Sequence edits to a three-helix minibinder against a bacterial superoxide dismutase

The target was a superoxide dismutase from a Pseudonocardiales bacterium, an enzyme of the family that disposes of superoxide; the chain modelled may be one domain of it. Every structure and outcome described here was computed by a structural model, not measured, so the effects are plausible but unverified, and whether any of these designs binds is unknown.

Target sequence: MSERWGDGPHTALRRLLIVGTVMAIAPVGCAYHGISIARASTSFDSPESPLFLFGSGTLTPPNPVSKAITYNPDLAPIGAAMTARLIPSTDGSTRAELTVFGLLPNRGYAAHAHTQTCGVTADAAGPRFQNHLDPAATSRAPSSNPRYANPNNEIWLDVRTDDAGAGTSSTTVPFILTDRAPGSIVVHEATRTLTGPGHAGTAGARIACLTLAER

The starting design was a 69-residue minibinder.

Starting design: QQEEEEDEMFQQFFQDMAASADPDANSQFFSNFAAANGVTGTMADVKQAFRRAFRRQLQRLRDDDDDDQ

It was modelled lying across the target's β-strands and nearby loops. From helix 1, Phe13 covered target Ser56 and Ala81, Asp16 hydrogen-bonded to target Ser56, and Met9 rested on target Arg85. From helix 2, Phe29 reached target Thr58, Gly79, Ala81 and Phe101, while Asn26 hydrogen-bonded to target Thr58. Helix 3 supplied Phe50, Phe54 and Gln57 around target Phe101, a salt bridge from Arg60 to target Asp162, and Leu61 against target Glu97, Thr168 and Ser169. Each step below edited the best design so far.

Step 1 combined p.Met9Val in helix 1 with p.Ala21Pro in the loop after it. The pair was predicted to be advantageous, and both edits were carried forward. Val9 kept Met9's contact with target Arg85. Ala21 had only grazed target Val65, whereas Pro21 lay against target Asn63, Val65 and Ser66. The larger proline side chain probably helped by covering more of that loop, though the edits were not separated.

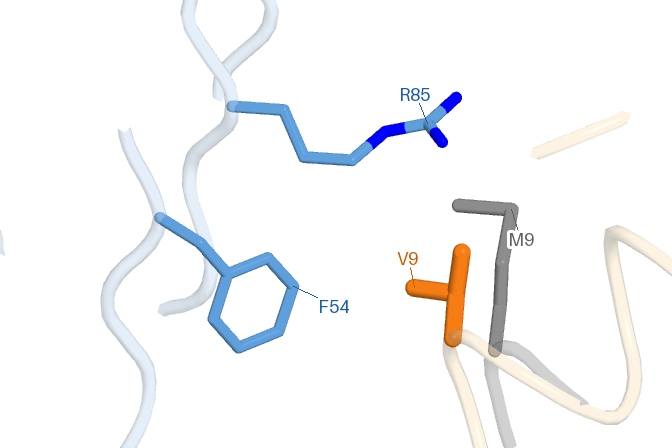
Close-up of p.Met9Val with target residues Phe54 and Arg85; the old side chain is gray, the new one orange and the target's residues blue. Dashes in these pictures mark polar contacts in a single prediction; the text follows the consensus of the predictions, so the two can differ.

Step 2 brought p.Glu5Gln and p.Glu8Met in helix 1 together with p.Asp65Leu in helix 3. The set was predicted to be strongly damaging and was dropped. Glu5, Glu8 and Asp65 had formed salt bridges with target Arg85, Arg215 and Arg95, respectively. All three replacements are uncharged, and the model could no longer place the binder reliably. Losing three acids opposite three arginines is a likely reason.

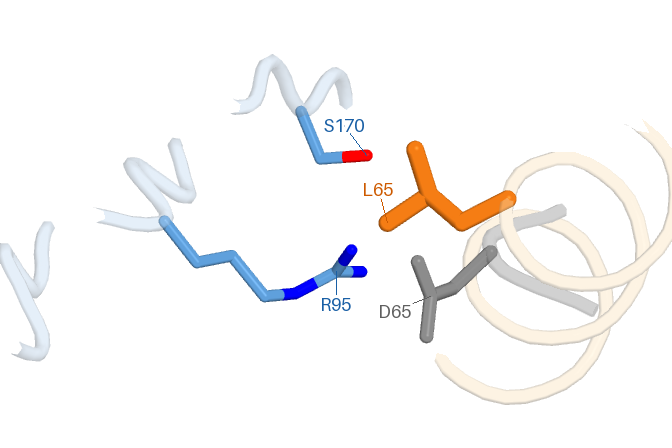
Close-up of p.Asp65Leu, laid onto the earlier design's pose, with target residues Arg95 and Ser170.

Step 3 joined p.Gln12Glu in helix 1, p.Gln28Leu in helix 2 and p.Phe54Leu in helix 3. Together they outperformed the best design so far in silico, and all three were kept. Glu12 held Gln12's contact with target Phe54 and added a salt bridge to target Arg215. Leu28 settled on target Ile78, which Gln28 had scarcely met. Leu54 gave up target Thr83 but stayed on target Phe101, where the binder's Phe33 and Ala53 now also made contact. The new charge pair and the better-matched nonpolar contact may both have contributed; the step cannot divide the credit.

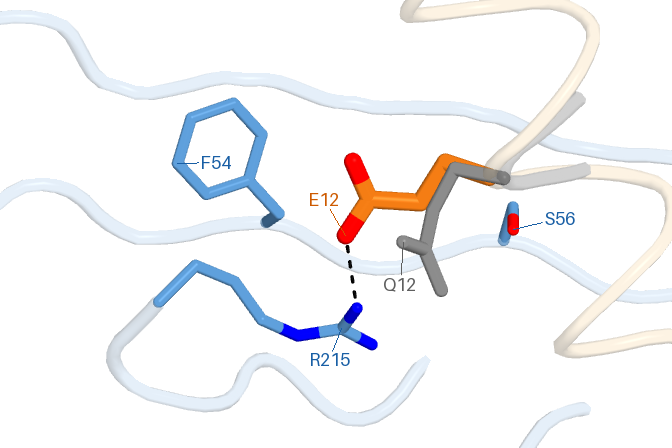
Close-up of p.Gln12Glu with target residues Phe54, Ser56 and Arg215.

Step 4 tested p.Phe13Leu in helix 1, p.Asn26Pro in helix 2 and p.Asp65Ala in helix 3. The combination was predicted to be tolerated, with no clear gain, and was not carried forward. Leu13 kept target Ser56 and Gly57 but lost Ala81. Pro26 lost the hydrogen bond to target Thr58, and Ala65 replaced a salt bridge to target Arg95 with simple contact. Why these losses cost so little is not evident from the contacts.

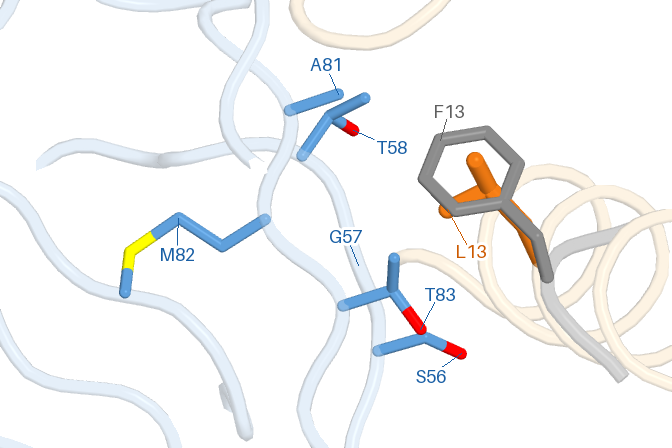
Close-up of p.Phe13Leu with target residues Ser56, Gly57, Thr58, Ala81, Met82 and Thr83.

Step 5 put p.Glu5Leu in helix 1, p.Pro21Phe in the loop and p.Gln57Glu in helix 3. Predicted affinity was much lower, and the set was rejected. Residue 5 was marginal before and after, and Phe21 lost only target Ser66. Glu57 kept target Thr99 and Phe101 but lost Gly167 and sat close to target Asp162, also negative. Repulsion there may have contributed to the shift seen in the whole pose.

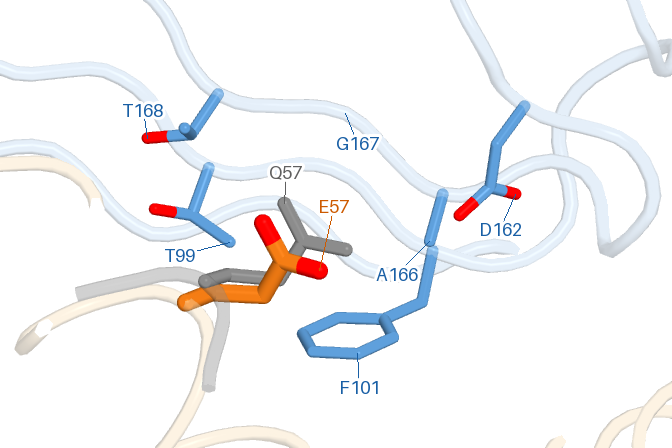
Close-up of p.Gln57Glu with target residues Thr99, Phe101, Asp162, Ala166, Gly167 and Thr168.

Step 6 shortened two helix 3 side chains with p.Leu54Val and p.Leu61Val. The double edit was predicted to be strongly damaging and went no further. Val54 still met target Phe101. Val61 kept target Glu97, Thr168 and Ser170 but lost Ser169, along with the hydrogen bond from its backbone to target Arg95. A new hydrogen bond from Gln57 to the backbone of target Thr168 did not compensate. The smaller valines probably fill this surface less well.

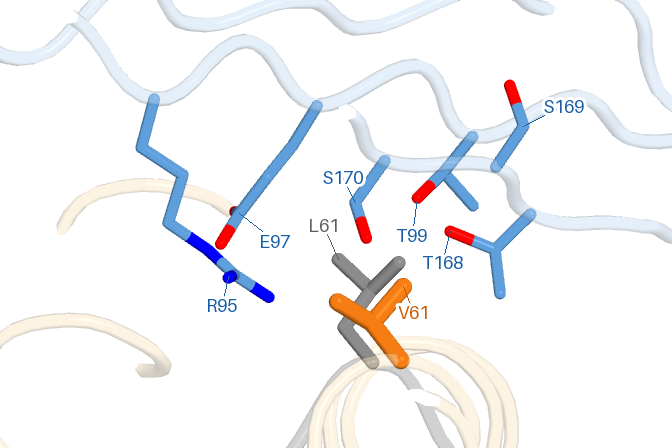
Close-up of p.Leu61Val with target residues Arg95, Glu97, Thr99, Thr168, Ser169 and Ser170.

Step 7 altered three helix 3 positions: p.Arg51Lys, p.Arg60Lys and p.Asp64Ala. The result was predicted to be neutral, and the best design so far stood. Residues 51 and 64 had no steady target contact in either version. Lys60 exchanged Arg60's salt bridge with target Asp162 for contact with target Thr168. Lysine keeps the positive charge, which may be why the swap was harmless.

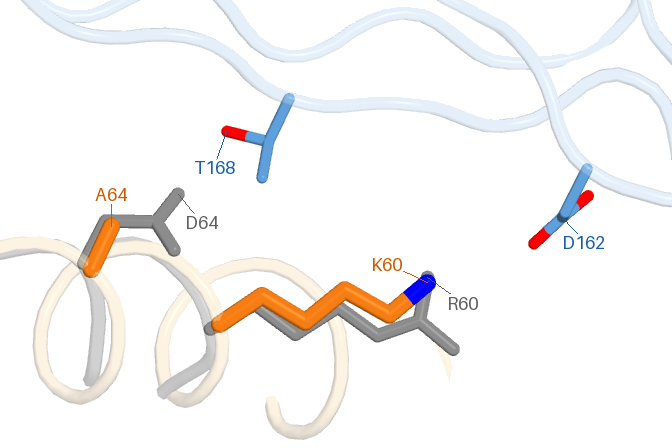
Close-up of p.Arg60Lys and p.Asp64Ala with target residues Asp162 and Thr168.

Step 8 paired p.Phe13Leu in helix 1 with p.Met43Leu in helix 3. In silico it performed on a par with the best design so far, and it was not adopted. Leu13 again kept target Ser56 and Gly57 without Ala81, while residue 43 had no steady target contact before or after. Leucine, still nonpolar, seems an adequate stand-in for phenylalanine here.

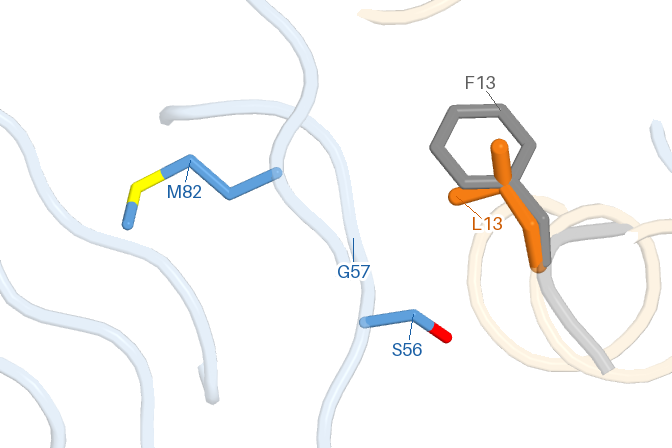
Close-up of p.Phe13Leu, with the old binder laid onto the new pose, and target residues Ser56, Gly57 and Met82.

Step 9 introduced p.Glu12Asp in helix 1, p.Pro21Asn in the loop and p.Ala53Met in helix 3. The trio underperformed by a wide margin in silico and was discarded. The parent residues had held, in turn, target Phe54 and Arg215, the Asn63 to Ser66 loop, and Phe101; the variant had no dependable pose. Aspartate keeps the charge but is shorter, so it may reach target Arg215 less well. The other two edits could equally be to blame.

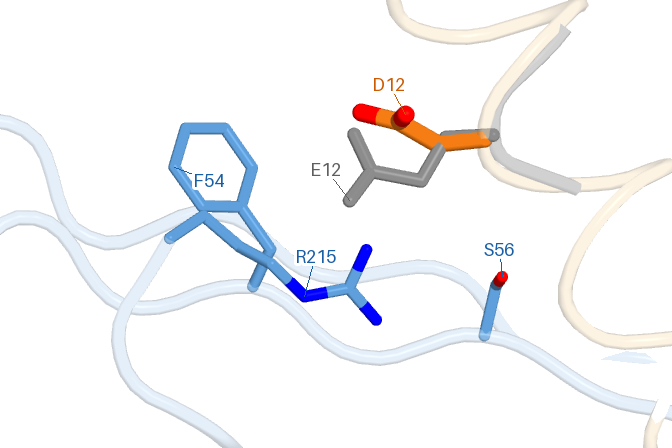
Close-up of p.Glu12Asp, laid onto the earlier design's pose, with target residues Phe54, Ser56 and Arg215.

Step 10 changed one residue in each helix: p.Glu12Arg, p.Phe29Asp and p.Phe50His. It was predicted to be severely damaging and was set aside. Glu12 had paired with target Arg215, Phe29 had covered target Thr58, Gly79, Ala81 and Phe101, and Phe50 had also touched Phe101. The model found no reliable placement for the variant. Arginine facing arginine and a charged aspartate in a nonpolar contact are both likely faults.

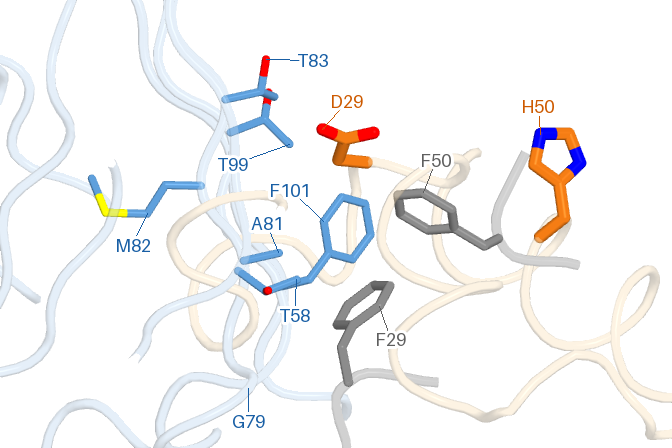
Close-up of p.Phe29Asp and p.Phe50His, laid onto the earlier design's pose, with target residues Thr58, Gly79, Ala81, Met82, Thr83, Thr99 and Phe101.

Step 11 made p.Asp16His in helix 1 with p.Ala53Gly and p.Asp65Glu in helix 3. Predicted affinity fell sharply, and none of the edits was kept. Asp16 had hydrogen-bonded to target Ser56, Ala53 had touched target Phe101, and Asp65 had bridged to target Arg95. The binding pose became uncertain. Glycine tends to loosen helices, which may have hurt, but the contacts cannot single out one edit.

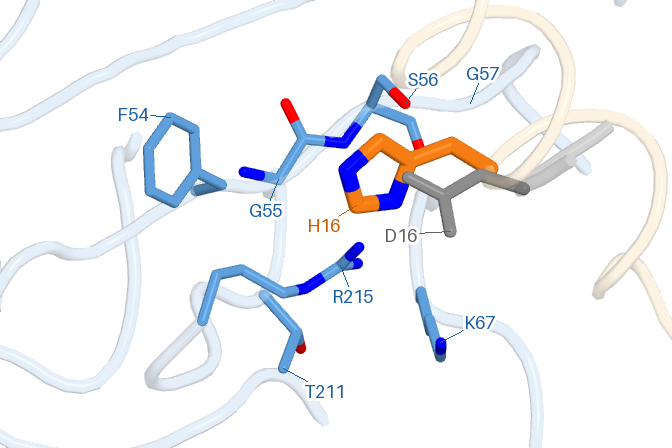
Close-up of p.Asp16His, laid onto the earlier design's pose, with target residues Phe54, Gly55, Ser56, Gly57, Lys67, Thr211 and Arg215.

Step 12 combined p.Phe13Leu in helix 1 with p.Asp24Glu in helix 2. The pair was predicted to be tolerated, leaving the best design so far in place. Leu13 once more lost only target Ala81. Residue 24 had no steady target contact, and its negative charge was preserved, so little change would be expected.

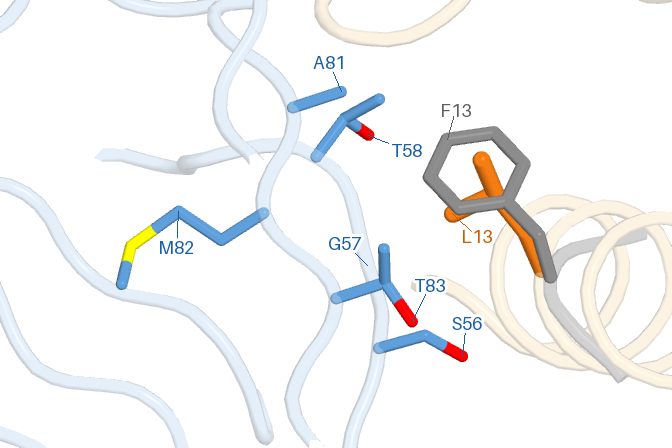
Close-up of p.Phe13Leu with target residues Ser56, Gly57, Thr58, Ala81, Met82 and Thr83.

Step 13 applied p.Asp16Gln in helix 1, p.Pro21Ala in the loop and p.Leu61Ala in helix 3. The set was predicted to be highly damaging and was not retained. Gln16 touched target Ser56 without the hydrogen bond, and Ala21 fell back to a faint contact with target Val65. Ala61 lost every side-chain contact Leu61 had made, and its backbone hydrogen bond moved from target Arg95 to Ser170. The lost nonpolar bulk at 61 is a probable contributor.

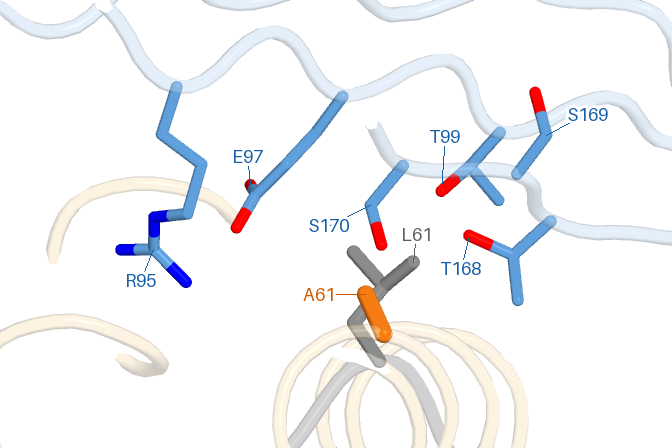
Close-up of p.Leu61Ala with target residues Arg95, Glu97, Thr99, Thr168, Ser169 and Ser170.

Step 14 grouped p.Met43Leu, p.Leu54Phe and p.Asp65Ala, all in helix 3. It underperformed the best design so far in silico, clearly though not drastically, and was passed over. Phe54 regained target Thr83, but contacts from Ala53 to target Phe101, Gln57 to Gly167 and Leu61 to Ser169 disappeared. Ala65 also lost the salt bridge to target Arg95. The bulkier ring may have disturbed its neighbours, an inference the grouped edits cannot confirm.

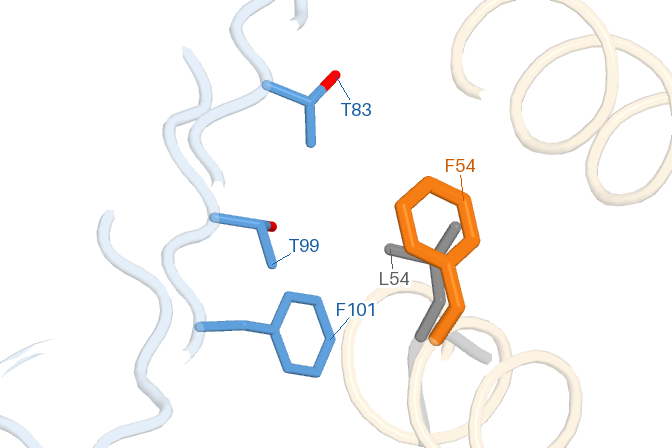
Close-up of p.Leu54Phe with target residues Thr83, Thr99 and Phe101.

Step 15 placed p.Phe13Leu in helix 1 alongside p.Arg60Lys in helix 3. Predicted affinity was essentially unchanged, and neither edit was carried forward. Leu13 lost target Ala81, Lys60 traded target Asp162 for Thr168, and Leu61 let go of Ser170. Both replacements preserve the general character of the original, nonpolar in one case and positive in the other, which probably explains the tolerance.

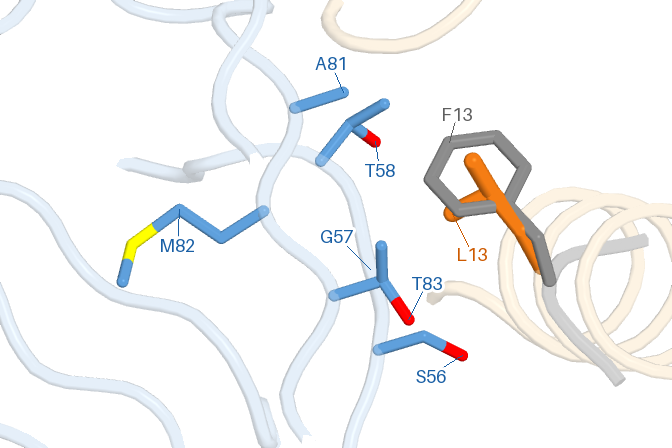
Close-up of p.Phe13Leu with target residues Ser56, Gly57, Thr58, Ala81, Met82 and Thr83.

Step 16 tried p.Leu28Phe and p.Phe29Val, neighbours in helix 2. The double edit was predicted to be strongly damaging and was abandoned. Leu28 had rested on target Ile78, and Phe29 had spanned target Thr58, Gly79, Ala81 and Phe101; no trustworthy pose remained. Valine is much smaller than phenylalanine and probably cannot cover the same area.

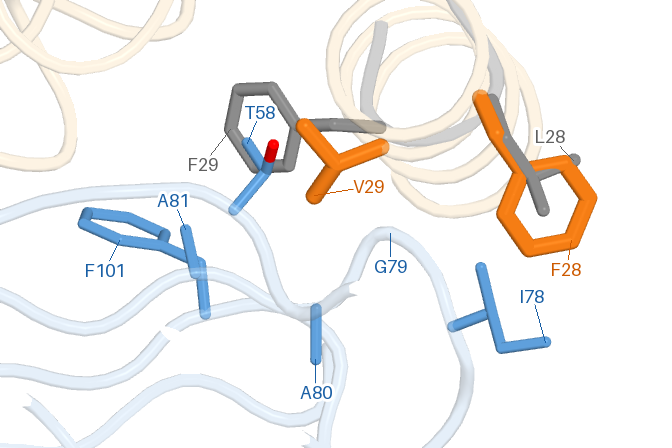
Close-up of p.Phe29Val and p.Leu28Phe, laid onto the earlier design's pose, with target residues Thr58, Ile78, Gly79, Ala80, Ala81 and Phe101.

Step 17 set p.Ala25Thr and p.Leu28Gln in helix 2 beside p.Asp65Lys in helix 3. It was predicted to lower affinity greatly and was turned down. Thr25 kept target Thr60 and gained a hydrogen bond to Thr58, and Gln28 still touched target Ile78. Lys65, however, lost all steady contact with target Arg95. Like charges repel, so that edit is a plausible culprit, though not an isolated one.

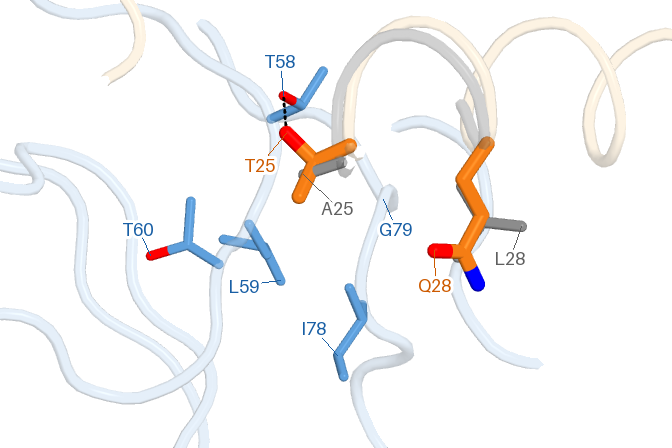
Close-up of p.Ala25Thr and p.Leu28Gln with target residues Thr58, Leu59, Thr60, Ile78 and Gly79.

Step 18 tested p.Phe13Lys in helix 1 with p.Leu54Tyr in helix 3. The pair was predicted to be severely damaging and was refused. Phe13 had covered target Ser56, Gly57 and Ala81, and Leu54 had met target Phe101; the variant could not be placed with confidence. A charged lysine probably suits the Phe13 site poorly, since leucine there was repeatedly tolerated.

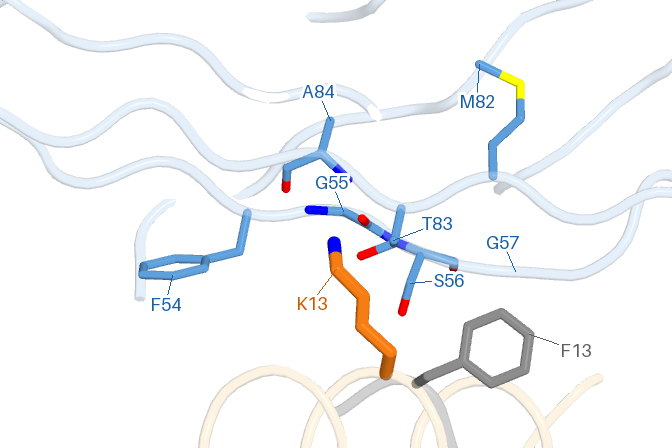
Close-up of p.Phe13Lys, laid onto the earlier design's pose, with target residues Phe54, Gly55, Ser56, Gly57, Met82, Thr83 and Ala84.

The best design overall was therefore the one reached in step 3, carrying p.Met9Val, p.Gln12Glu, p.Ala21Pro, p.Gln28Leu and p.Phe54Leu. It was predicted to outperform the starting design by a large margin, with a confidently modelled interface.

Final design: QQEEEEDEVFQEFFQDMAASPDPDANSLFFSNFAAANGVTGTMADVKQAFRRALRRQLQRLRDDDDDDQ

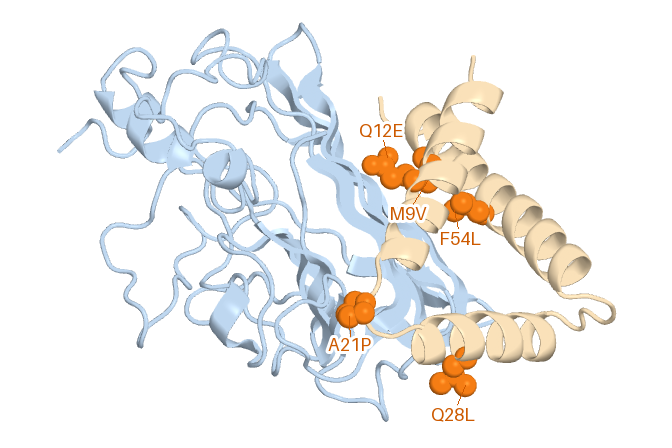
The whole final complex, with the target pale blue, the binder pale orange and the side chains that differ from the start shown as orange spheres.

Taken together, the predictions favor a binder that covers target Phe101 and its surroundings with nonpolar side chains and sets acids against the target's arginines. At the centre, Phe29, Phe33, Phe50, Ala53 and Leu54 all meet target Phe101. Every set that altered Phe29, Phe50 or Ala53 fared far worse, though always with other edits present. At 54, leucine came in with a gain, while sets with valine, tyrosine or a return to phenylalanine lost ground. Leucine is also favored at 61, since sets with valine or alanine there did badly. Position 13 needs a nonpolar side chain, and phenylalanine and leucine look interchangeable.

Among the charged positions, Glu12 suits target Arg215, and sets with aspartate or arginine there failed. Arg60 can become lysine. Asp65 faces target Arg95, but its value is less certain: alanine was tolerated in one set and present in a worse one, while sets with leucine, glutamate or lysine fared far worse. At the edges, the predictions favor Pro21 against the Asn63 to Ser66 loop, Leu28 on target Ile78 and Asp16 beside target Ser56, again from grouped edits. What to avoid is positive charge facing the target's arginines, negative charge near target Asp162, and polar or undersized replacements in the nonpolar centre.